A binder for this site on a PIN domain from Bacteroides has to fit a mostly helical surface of mixed chemistry. Leucines, alanines and a phenylalanine lie among serines, glutamines and basic residues, so covering the nonpolar groups also means accommodating polar neighbours that would otherwise bond with water.

Target: MGNNCIDIRNYAPKSMDNFFFDNNIWVFLFCPIGNHDKSKQKIYSSFLQSVRQVNATIWINSLVISEFANVSIKLDYNLWKKNEVKEVSLETDLDYKQVYRKSQRYHDTVASICAAINQILVLCEKCTDNFNALNIQSILSHFIDIDFNDSYYIELCRHSSFKFVTDDKDFMNTSNNNIVILGNLKK

Starting design, a 68-residue minibinder: MKKEEALEYAKKVLKKAKEDSDLDVLFKPISPNISGIAFIDDNKITIEIYDAEEDEQFKFEFPYDKRR

Co-folded model of the target and the binder:
């Protein structure tokens, strides 16, 4: 267990808290594509409501939005491919750019993802990352142990004094004395 | 869209929120330009309907007894 890691079910938000949610939280709550773990949806929907009830702040940046959009469209593309593989004779019939992106399904999926992003943005304050002030060498040094974006979010949260909310258990293996991390630590 | 239209969408989201009462927040995309979100409290459900084409949001509150 890393320093400052708290099970999210044991944390009661305060009105002065500043949270930053990892993309996996937004995917569980708002991604319109695929089936998501209902027990995790329950945990994170309850936390989101508790943050709202005390009027605490949730911060979001452009990287989280990009990650949400890209993960969501990739999920739909993969589901589309699985459904279509029984009906095609050529691999080019499953091409992302030439076939999927030209389909009505893609257009409808994009609209649903945009609706989700718009709603997420209503719940959040947009963060100016202040990239010039972030410690890039710290981000790179953790990349071997955790996903690059997660390493970036940790440094952003350290710099901005945000409490980081994530479903990813890889953070339990990092030694980090500088931020509070909220997650599903026992399940 | 008009408020009367938004209310009809809100009633559909409300019905779904009551069926899935073990969630405290429920997001429902309705159509490419229309979505709804329910915030479930102990004594009310708040429904917000968003019209992306007009960039409009409508808020409705409904009485509710949350099951324990």
């Amino acid at each position: 267990m890393g320093n400052n890691c708290i099970d999210i079910r044991n944390y009661a938000p305060k009105s002065m808290d500043n949270f930053f949610f990892d993309n996996n939280i937004w995917v569980f709550l708002f991604c319109p594509i695929g089936n998501h773990d209902k027990s995790k949806q329950k945990i994170y929907s309850s936390f989101l409501q508790s943050v709202r009830q005390v009027n605490a702040t949730i911060w979001i940046n452009s990287l989280v939005i990009s990650e949400f959009a890209n993960v969501s469209i990739k999920l739909d593309y993969n589901l589309w491919k699985k459904n279509e593989v029984k009906e095609v004779s050529l691999e080019t019939d499953l091409d992302y750019k030439q076939v999927y992106r030209k389909s009505q399904r893609y257009h409808d999926t994009v609209a649903s993802i945009c609706a989700a992003i718009n709603q997420i943005l209503v719940l959040c304050e947009k963060c100016t990352d202040n990239f010039n002030a972030l410690n890039i060498q710290s981000i790179l040094s953790h990349f071997i142990d955790i996903d690059f974006n997660d390493s970036y979010y940790i440094e952003l949260c350290r710099h901005s004094s945000f409490k980081f909310v994530t479903d990813d258990k890889d953070f339990m293996n990092t030694s980090n004395n500088n931020i509070v991390i909220l997650g599903n630590l026992k399940k | 869209m008009k408020k009367e239209e938004a209310l009809e969408y809100a009633k559909k989201v409300l019905k779904k929120a009551k069926e899935d009462s073990d969630l405290d927040v429920l997001f429902k995309p309705i159509s490419p330009n229309i979505s709804g979100i329910a915030f479930i409290d102990d004594n009310k459900i708040t429904i917000e309907i968003y019209d992306a084409e007009e960039d409009e949001q409508f808020k409705f509150e409904f009485p509710y007894d949350k099951r324990r």

All structures and binding effects here come from computation, with nothing measured. Each candidate is compared with its parent, the best design up to that point.

The first candidate combines V25->E on the binder's first strand with F39->D on its second. The predicted effect is strongly negative. In the parent, the valine rests against target S45, L48 and Q49, and the phenylalanine against target R52 and L123. With both acids present, no reliable binding arrangement emerges. Burying charge is a likely cost, though the two mutations cannot be judged separately.

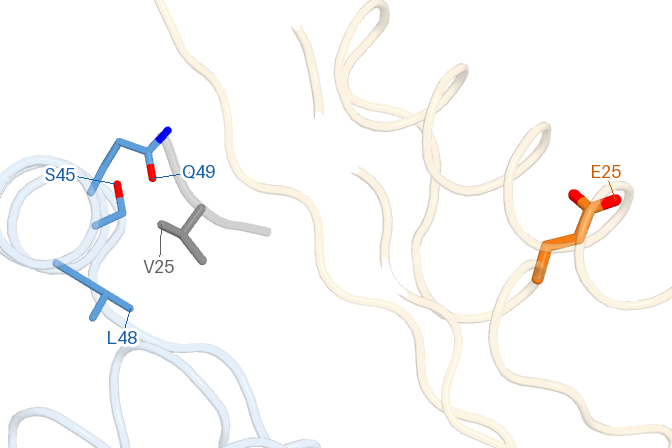
V25->E overlaid on the parent's pose, with the old side chain gray, the new one orange, and target S45, L48 and Q49 blue. Only one of the repeated predictions is pictured each time, with dashes for its possible hydrogen bonds; the text counts only contacts that most of the models share.

Pairing F39->W with Q57->I, on the fourth strand, is expected to enhance affinity. The larger indole keeps target R52 and L123 and also reaches L48 and Q49, plausibly covering more nonpolar surface. The isoleucine only grazes target V122, where the glutamine had packed, while binder A52 gains contact with target N118. Both mutations are carried forward.

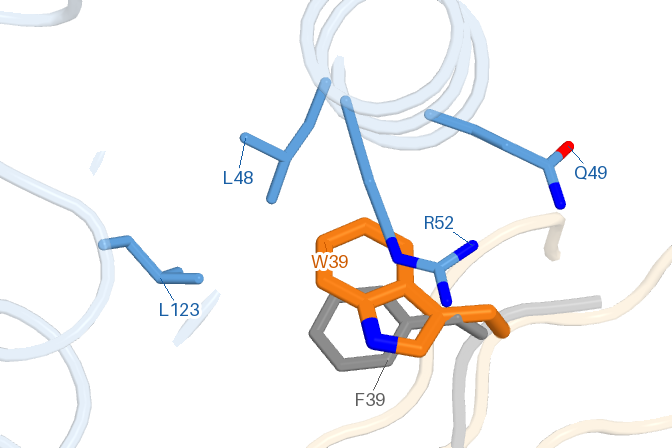
F39->W with target L48, Q49, R52 and L123.

V25->S together with W39->R gives a large predicted loss. Both original side chains touch target L48 and Q49, and without them the binder cannot be placed with confidence. Serine offers less nonpolar surface and arginine would bring positive charge near target R52, so either could be responsible.

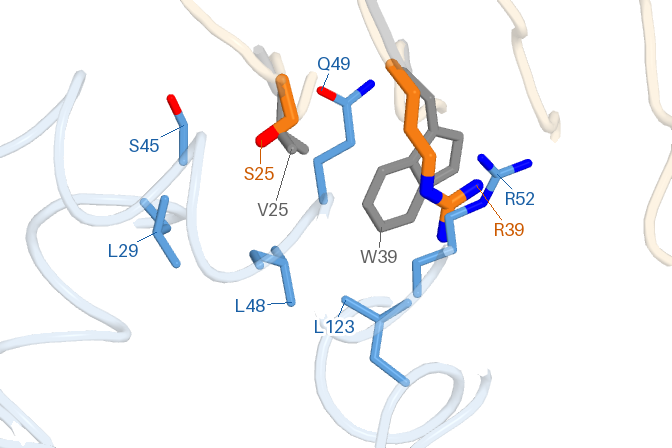
V25->S and W39->R overlaid on the parent's pose, with target L29, S45, L48, Q49, R52 and L123.

The loop mutation D41->N leaves predicted affinity about the same. Aspartate hydrogen-bonds to target Q49 and Q53, whereas asparagine keeps only Q49. A new backbone hydrogen bond between binder D24 and target Q49 may compensate. The parent is retained.

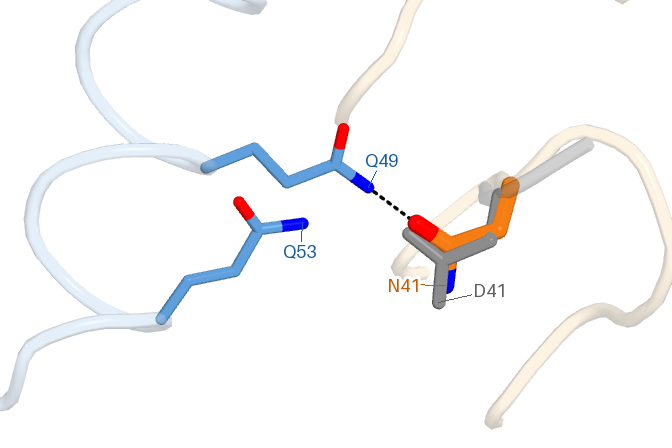
D41->N with target Q49 and Q53.

In another loop, D22->E is neutral by the score. A backbone hydrogen bond with target K42 gives way to a glancing contact, suggesting that this bond contributes little. The aspartate stays.

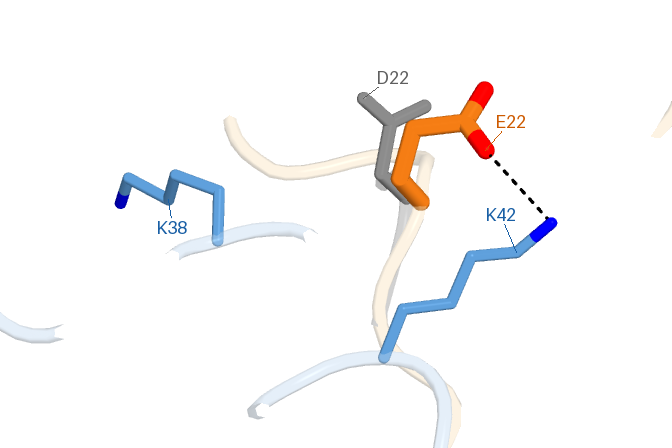
D22->E with target K38 and K42.

V25->K, made alone, is predicted to destabilize the complex severely. Valine's fit against target S45, L48 and Q49 is replaced by no dependable pose. This isolates position 25, where a long, charged side chain apparently cannot stand in for a compact hydrophobic one.

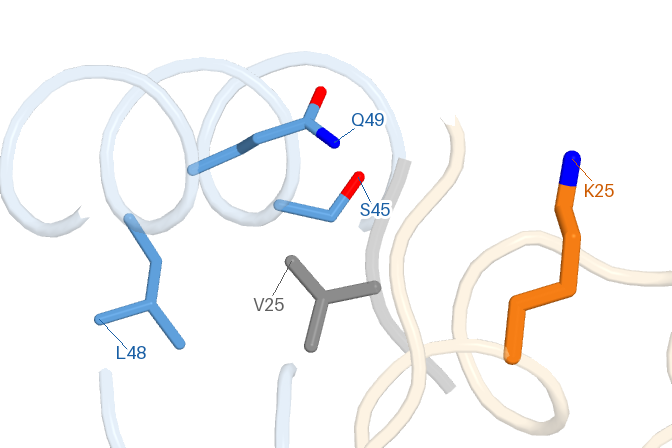
V25->K overlaid on the parent's pose, with target S45, L48 and Q49.

A candidate carrying F27->I on the first strand and D41->P is far inferior by the score. Isoleucine keeps the ring's contacts with target F30 and Q119 but misses A116. Proline gives up the hydrogen bonds to target Q49 and Q53, and neighbouring binder I40 loses its backbone bond to Q49, perhaps because proline constrains the chain. New packing by binder V25, S35 and I37 evidently does not make up for the combined changes.

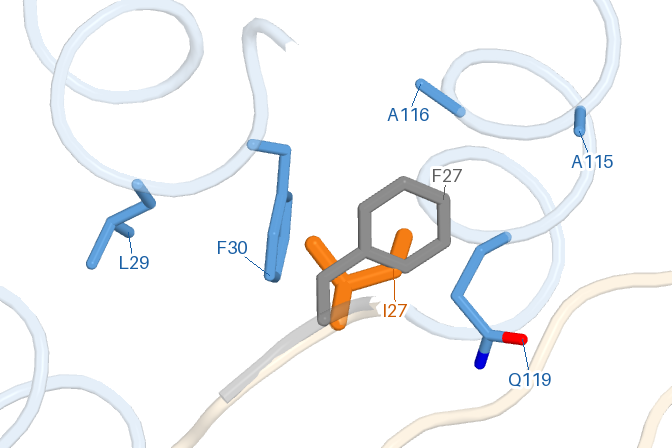
F27->I with target L29, F30, A115, A116 and Q119.

The reversion W39->F is expected to reduce affinity. The smaller ring still meets target Q49 and R52 but loses L48 and L123. Because binder I57 remains in place, this comparison isolates the tryptophan's benefit, which probably comes from spanning those leucines.

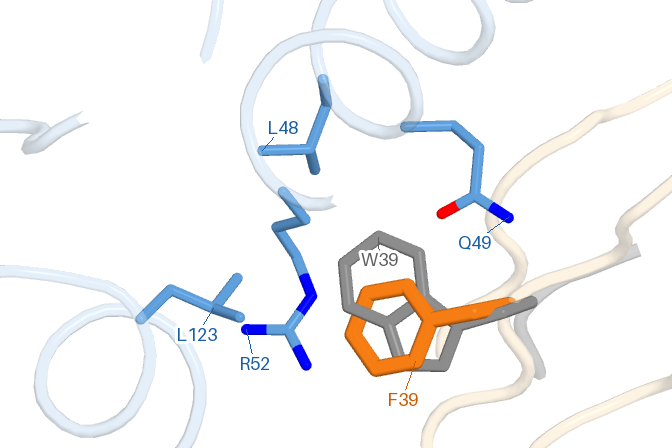
W39->F with target L48, Q49, R52 and L123.

P32->A, in a binder loop, brings a predicted gain. Both residues lie against target A111 and make a backbone hydrogen bond with target N118, so the contacts do not explain the difference. Removing the proline ring may let the loop settle more comfortably. This candidate becomes the parent.

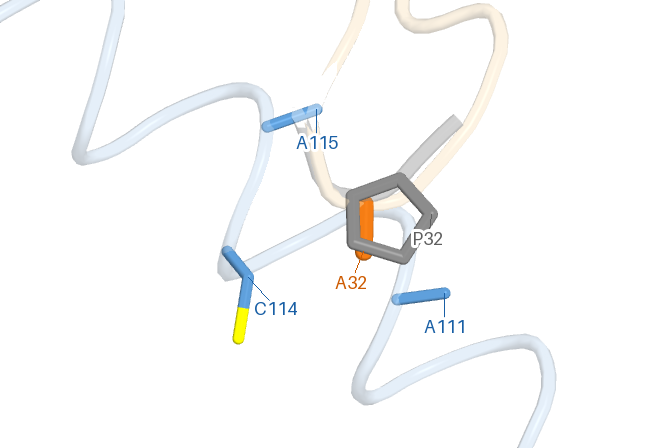
P32->A with target A111, C114 and A115.

Combining K11->E in the binder's helix with I40->Y on the second strand has little predicted effect. Position 11 has no lasting target contact either way. Position 40 keeps its backbone hydrogen bond to target Q49, an interaction that need not depend on the side chain. Binder D41 gains a salt bridge with target R52, without evident benefit, and neither mutation is kept.

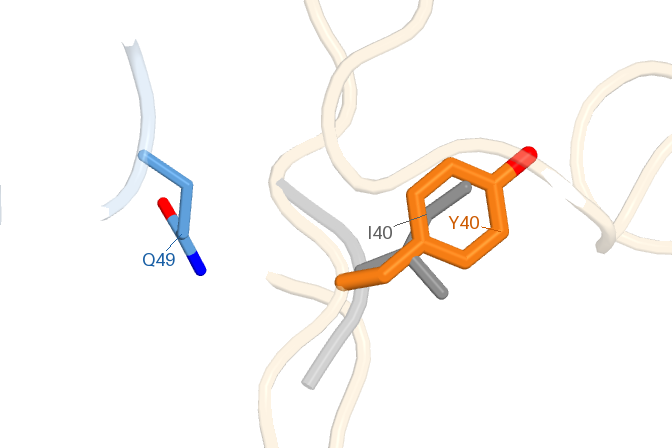
I40->Y with target Q49.

For S35->R, on the second strand, the predicted effect is sharply negative. Serine just brushes target A115 and Q119, and the arginine variant has no convincing docked structure. A light contact can mark a tight space, and arginine is probably too bulky for this one.

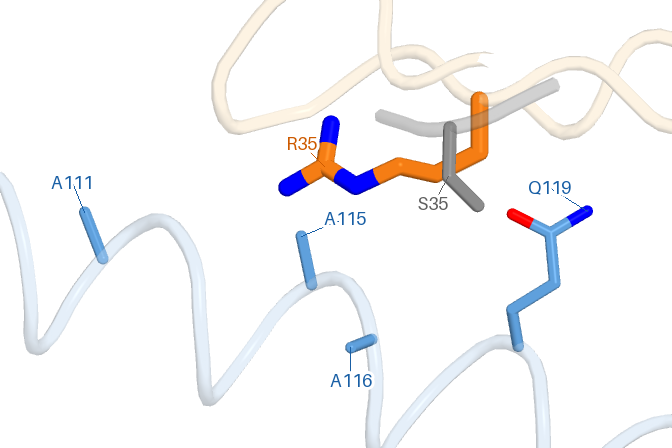
S35->R with target A111, A115, A116 and Q119.

The helix mutation L14->F is roughly level with the parent by the score. Neither side chain engages the target consistently. Binder L23 picks up contact with target K42, but the mutation is not carried forward.

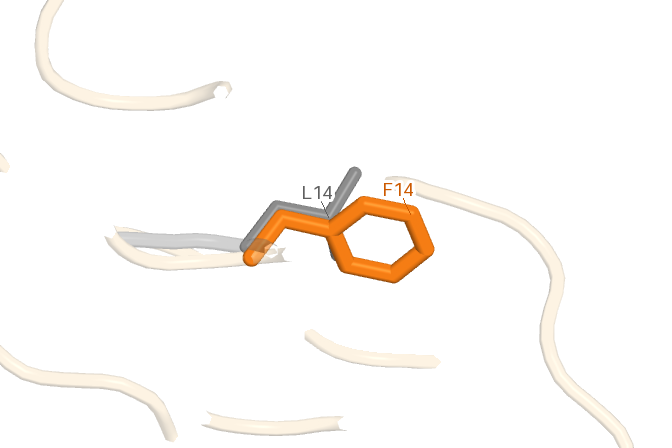
L14->F, with no target residue near enough to draw.

On the third strand, Y50->S is expected to reduce affinity greatly. Tyrosine lies across target N118 and V122, while the serine variant cannot be positioned reliably. Serine also has a hydroxyl, so the missing ingredient is probably the ring's reach and packing surface.

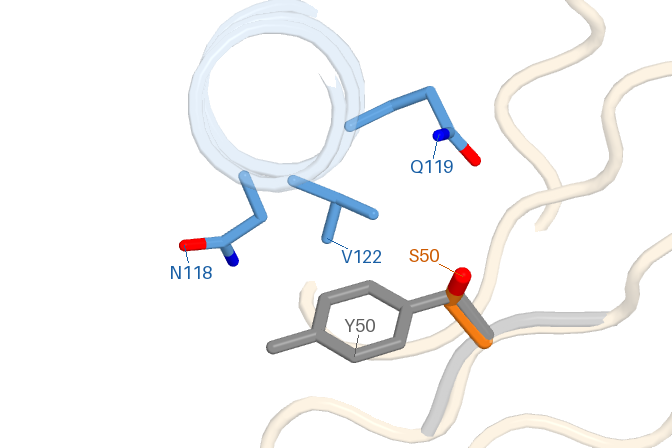
Y50->S overlaid on the parent's pose, with target N118, Q119 and V122.

The loop mutation D20->E, joined with V25->A, produces a large predicted loss. Position 20 gives up only a faint contact with target K38. Alanine loses target L48 and Q49 and scarcely reaches S45. Elsewhere, binder D24 loses a salt bridge to target K42, binder P29 its packing on target S112, and binder A32 its bond to target N118. Shrinking the valine is the likelier cause, although it is not tested alone.

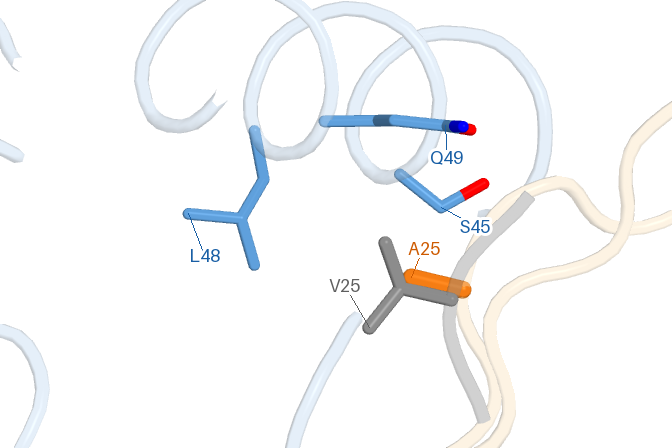
V25->A with target S45, L48 and Q49.

With K18->L in the helix and D20->H, predicted affinity is essentially unchanged. Position 18 makes no persistent target contact, and histidine skims target K38 as aspartate did, consistent with both positions being peripheral. Binder L23 gains contact with target K42, and the parent stands.

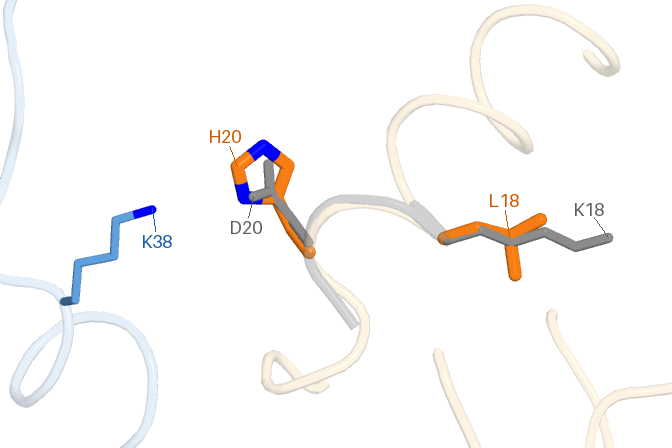
K18->L and D20->H with target K38.

L26->F on the first strand and I47->V on the third are together predicted to stabilize the complex. Neither position holds a steady target contact before or after, and binder D24 loses some packing against target S45, so the interface offers no explanation. The pair may adjust the binder's internal packing. Both are kept, with neither credited alone.

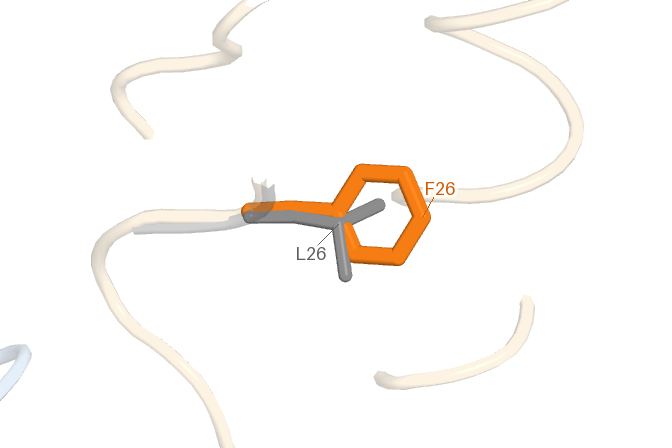
L26->F, with no target residue near enough to draw.

The loop mutation D24->L plus I37->Q on the second strand is far inferior by the score. In the parent, the aspartate hydrogen-bonds to target S46, with backbone bonds to S45 and Q49, while the isoleucine nestles against target F30 and Q119. The candidate yields no trustworthy pose. One mutation removes a polar partner and the other makes a nonpolar contact polar, so either may contribute.

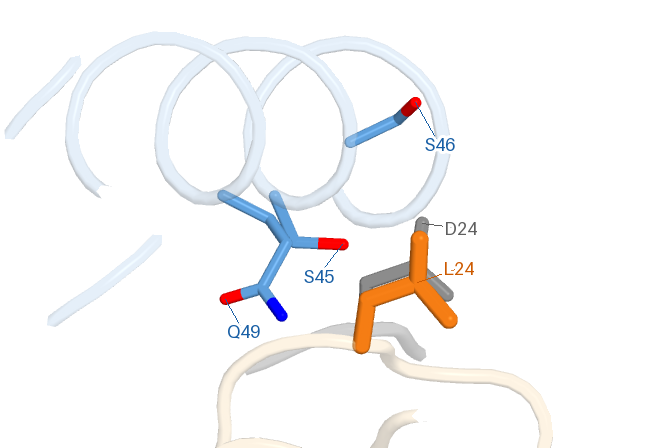
D24->L with target S45, S46 and Q49.

The best design carries L26->F, P32->A, F39->W, I47->V and Q57->I. It is far superior to the start by the score, and its interface is modelled with confidence.

Final design: MKKEEALEYAKKVLKKAKEDSDLDVFFKPISANISGIAWIDDNKITVEIYDAEEDEIFKFEFPYDKRR

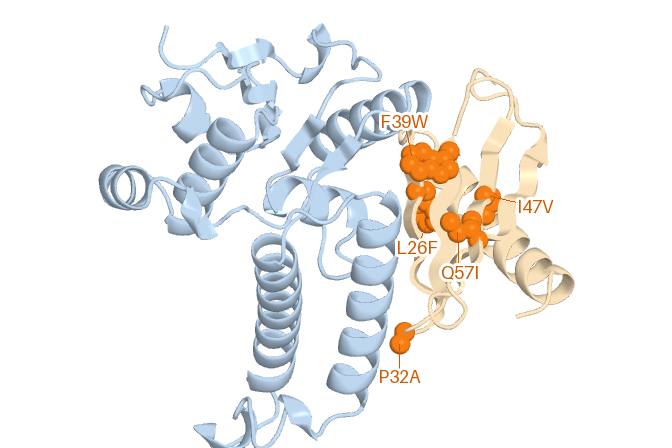
The final complex, with the target pale blue, the binder pale orange, and side chains that differ from the start as orange spheres.

Against this target, the predictions favor hydrophobic side chains presented on strands. The clearest cases are a compact valine at binder position 25 against target S45, L48 and Q49, a broad tryptophan at 39 spanning target L48 and L123, and a tyrosine ring at 50 over target N118 and V122. Binder F27 and I37 cover target F30 and Q119, though their importance is inferred only from paired mutations.

Around this patch, binder D24 and D41 and the backbone at 40 supply hydrogen bonds to the target's serines and glutamines, with asparagine tolerated at 41. The predictions also favor alanine over proline at binder position 32, and F26 with V47 away from the interface. They disfavor charge at 25, a bulky charged residue at 35, and smaller side chains at 39 or 50, while the changes tried in the binder's helix and at positions 20 and 22 make little difference.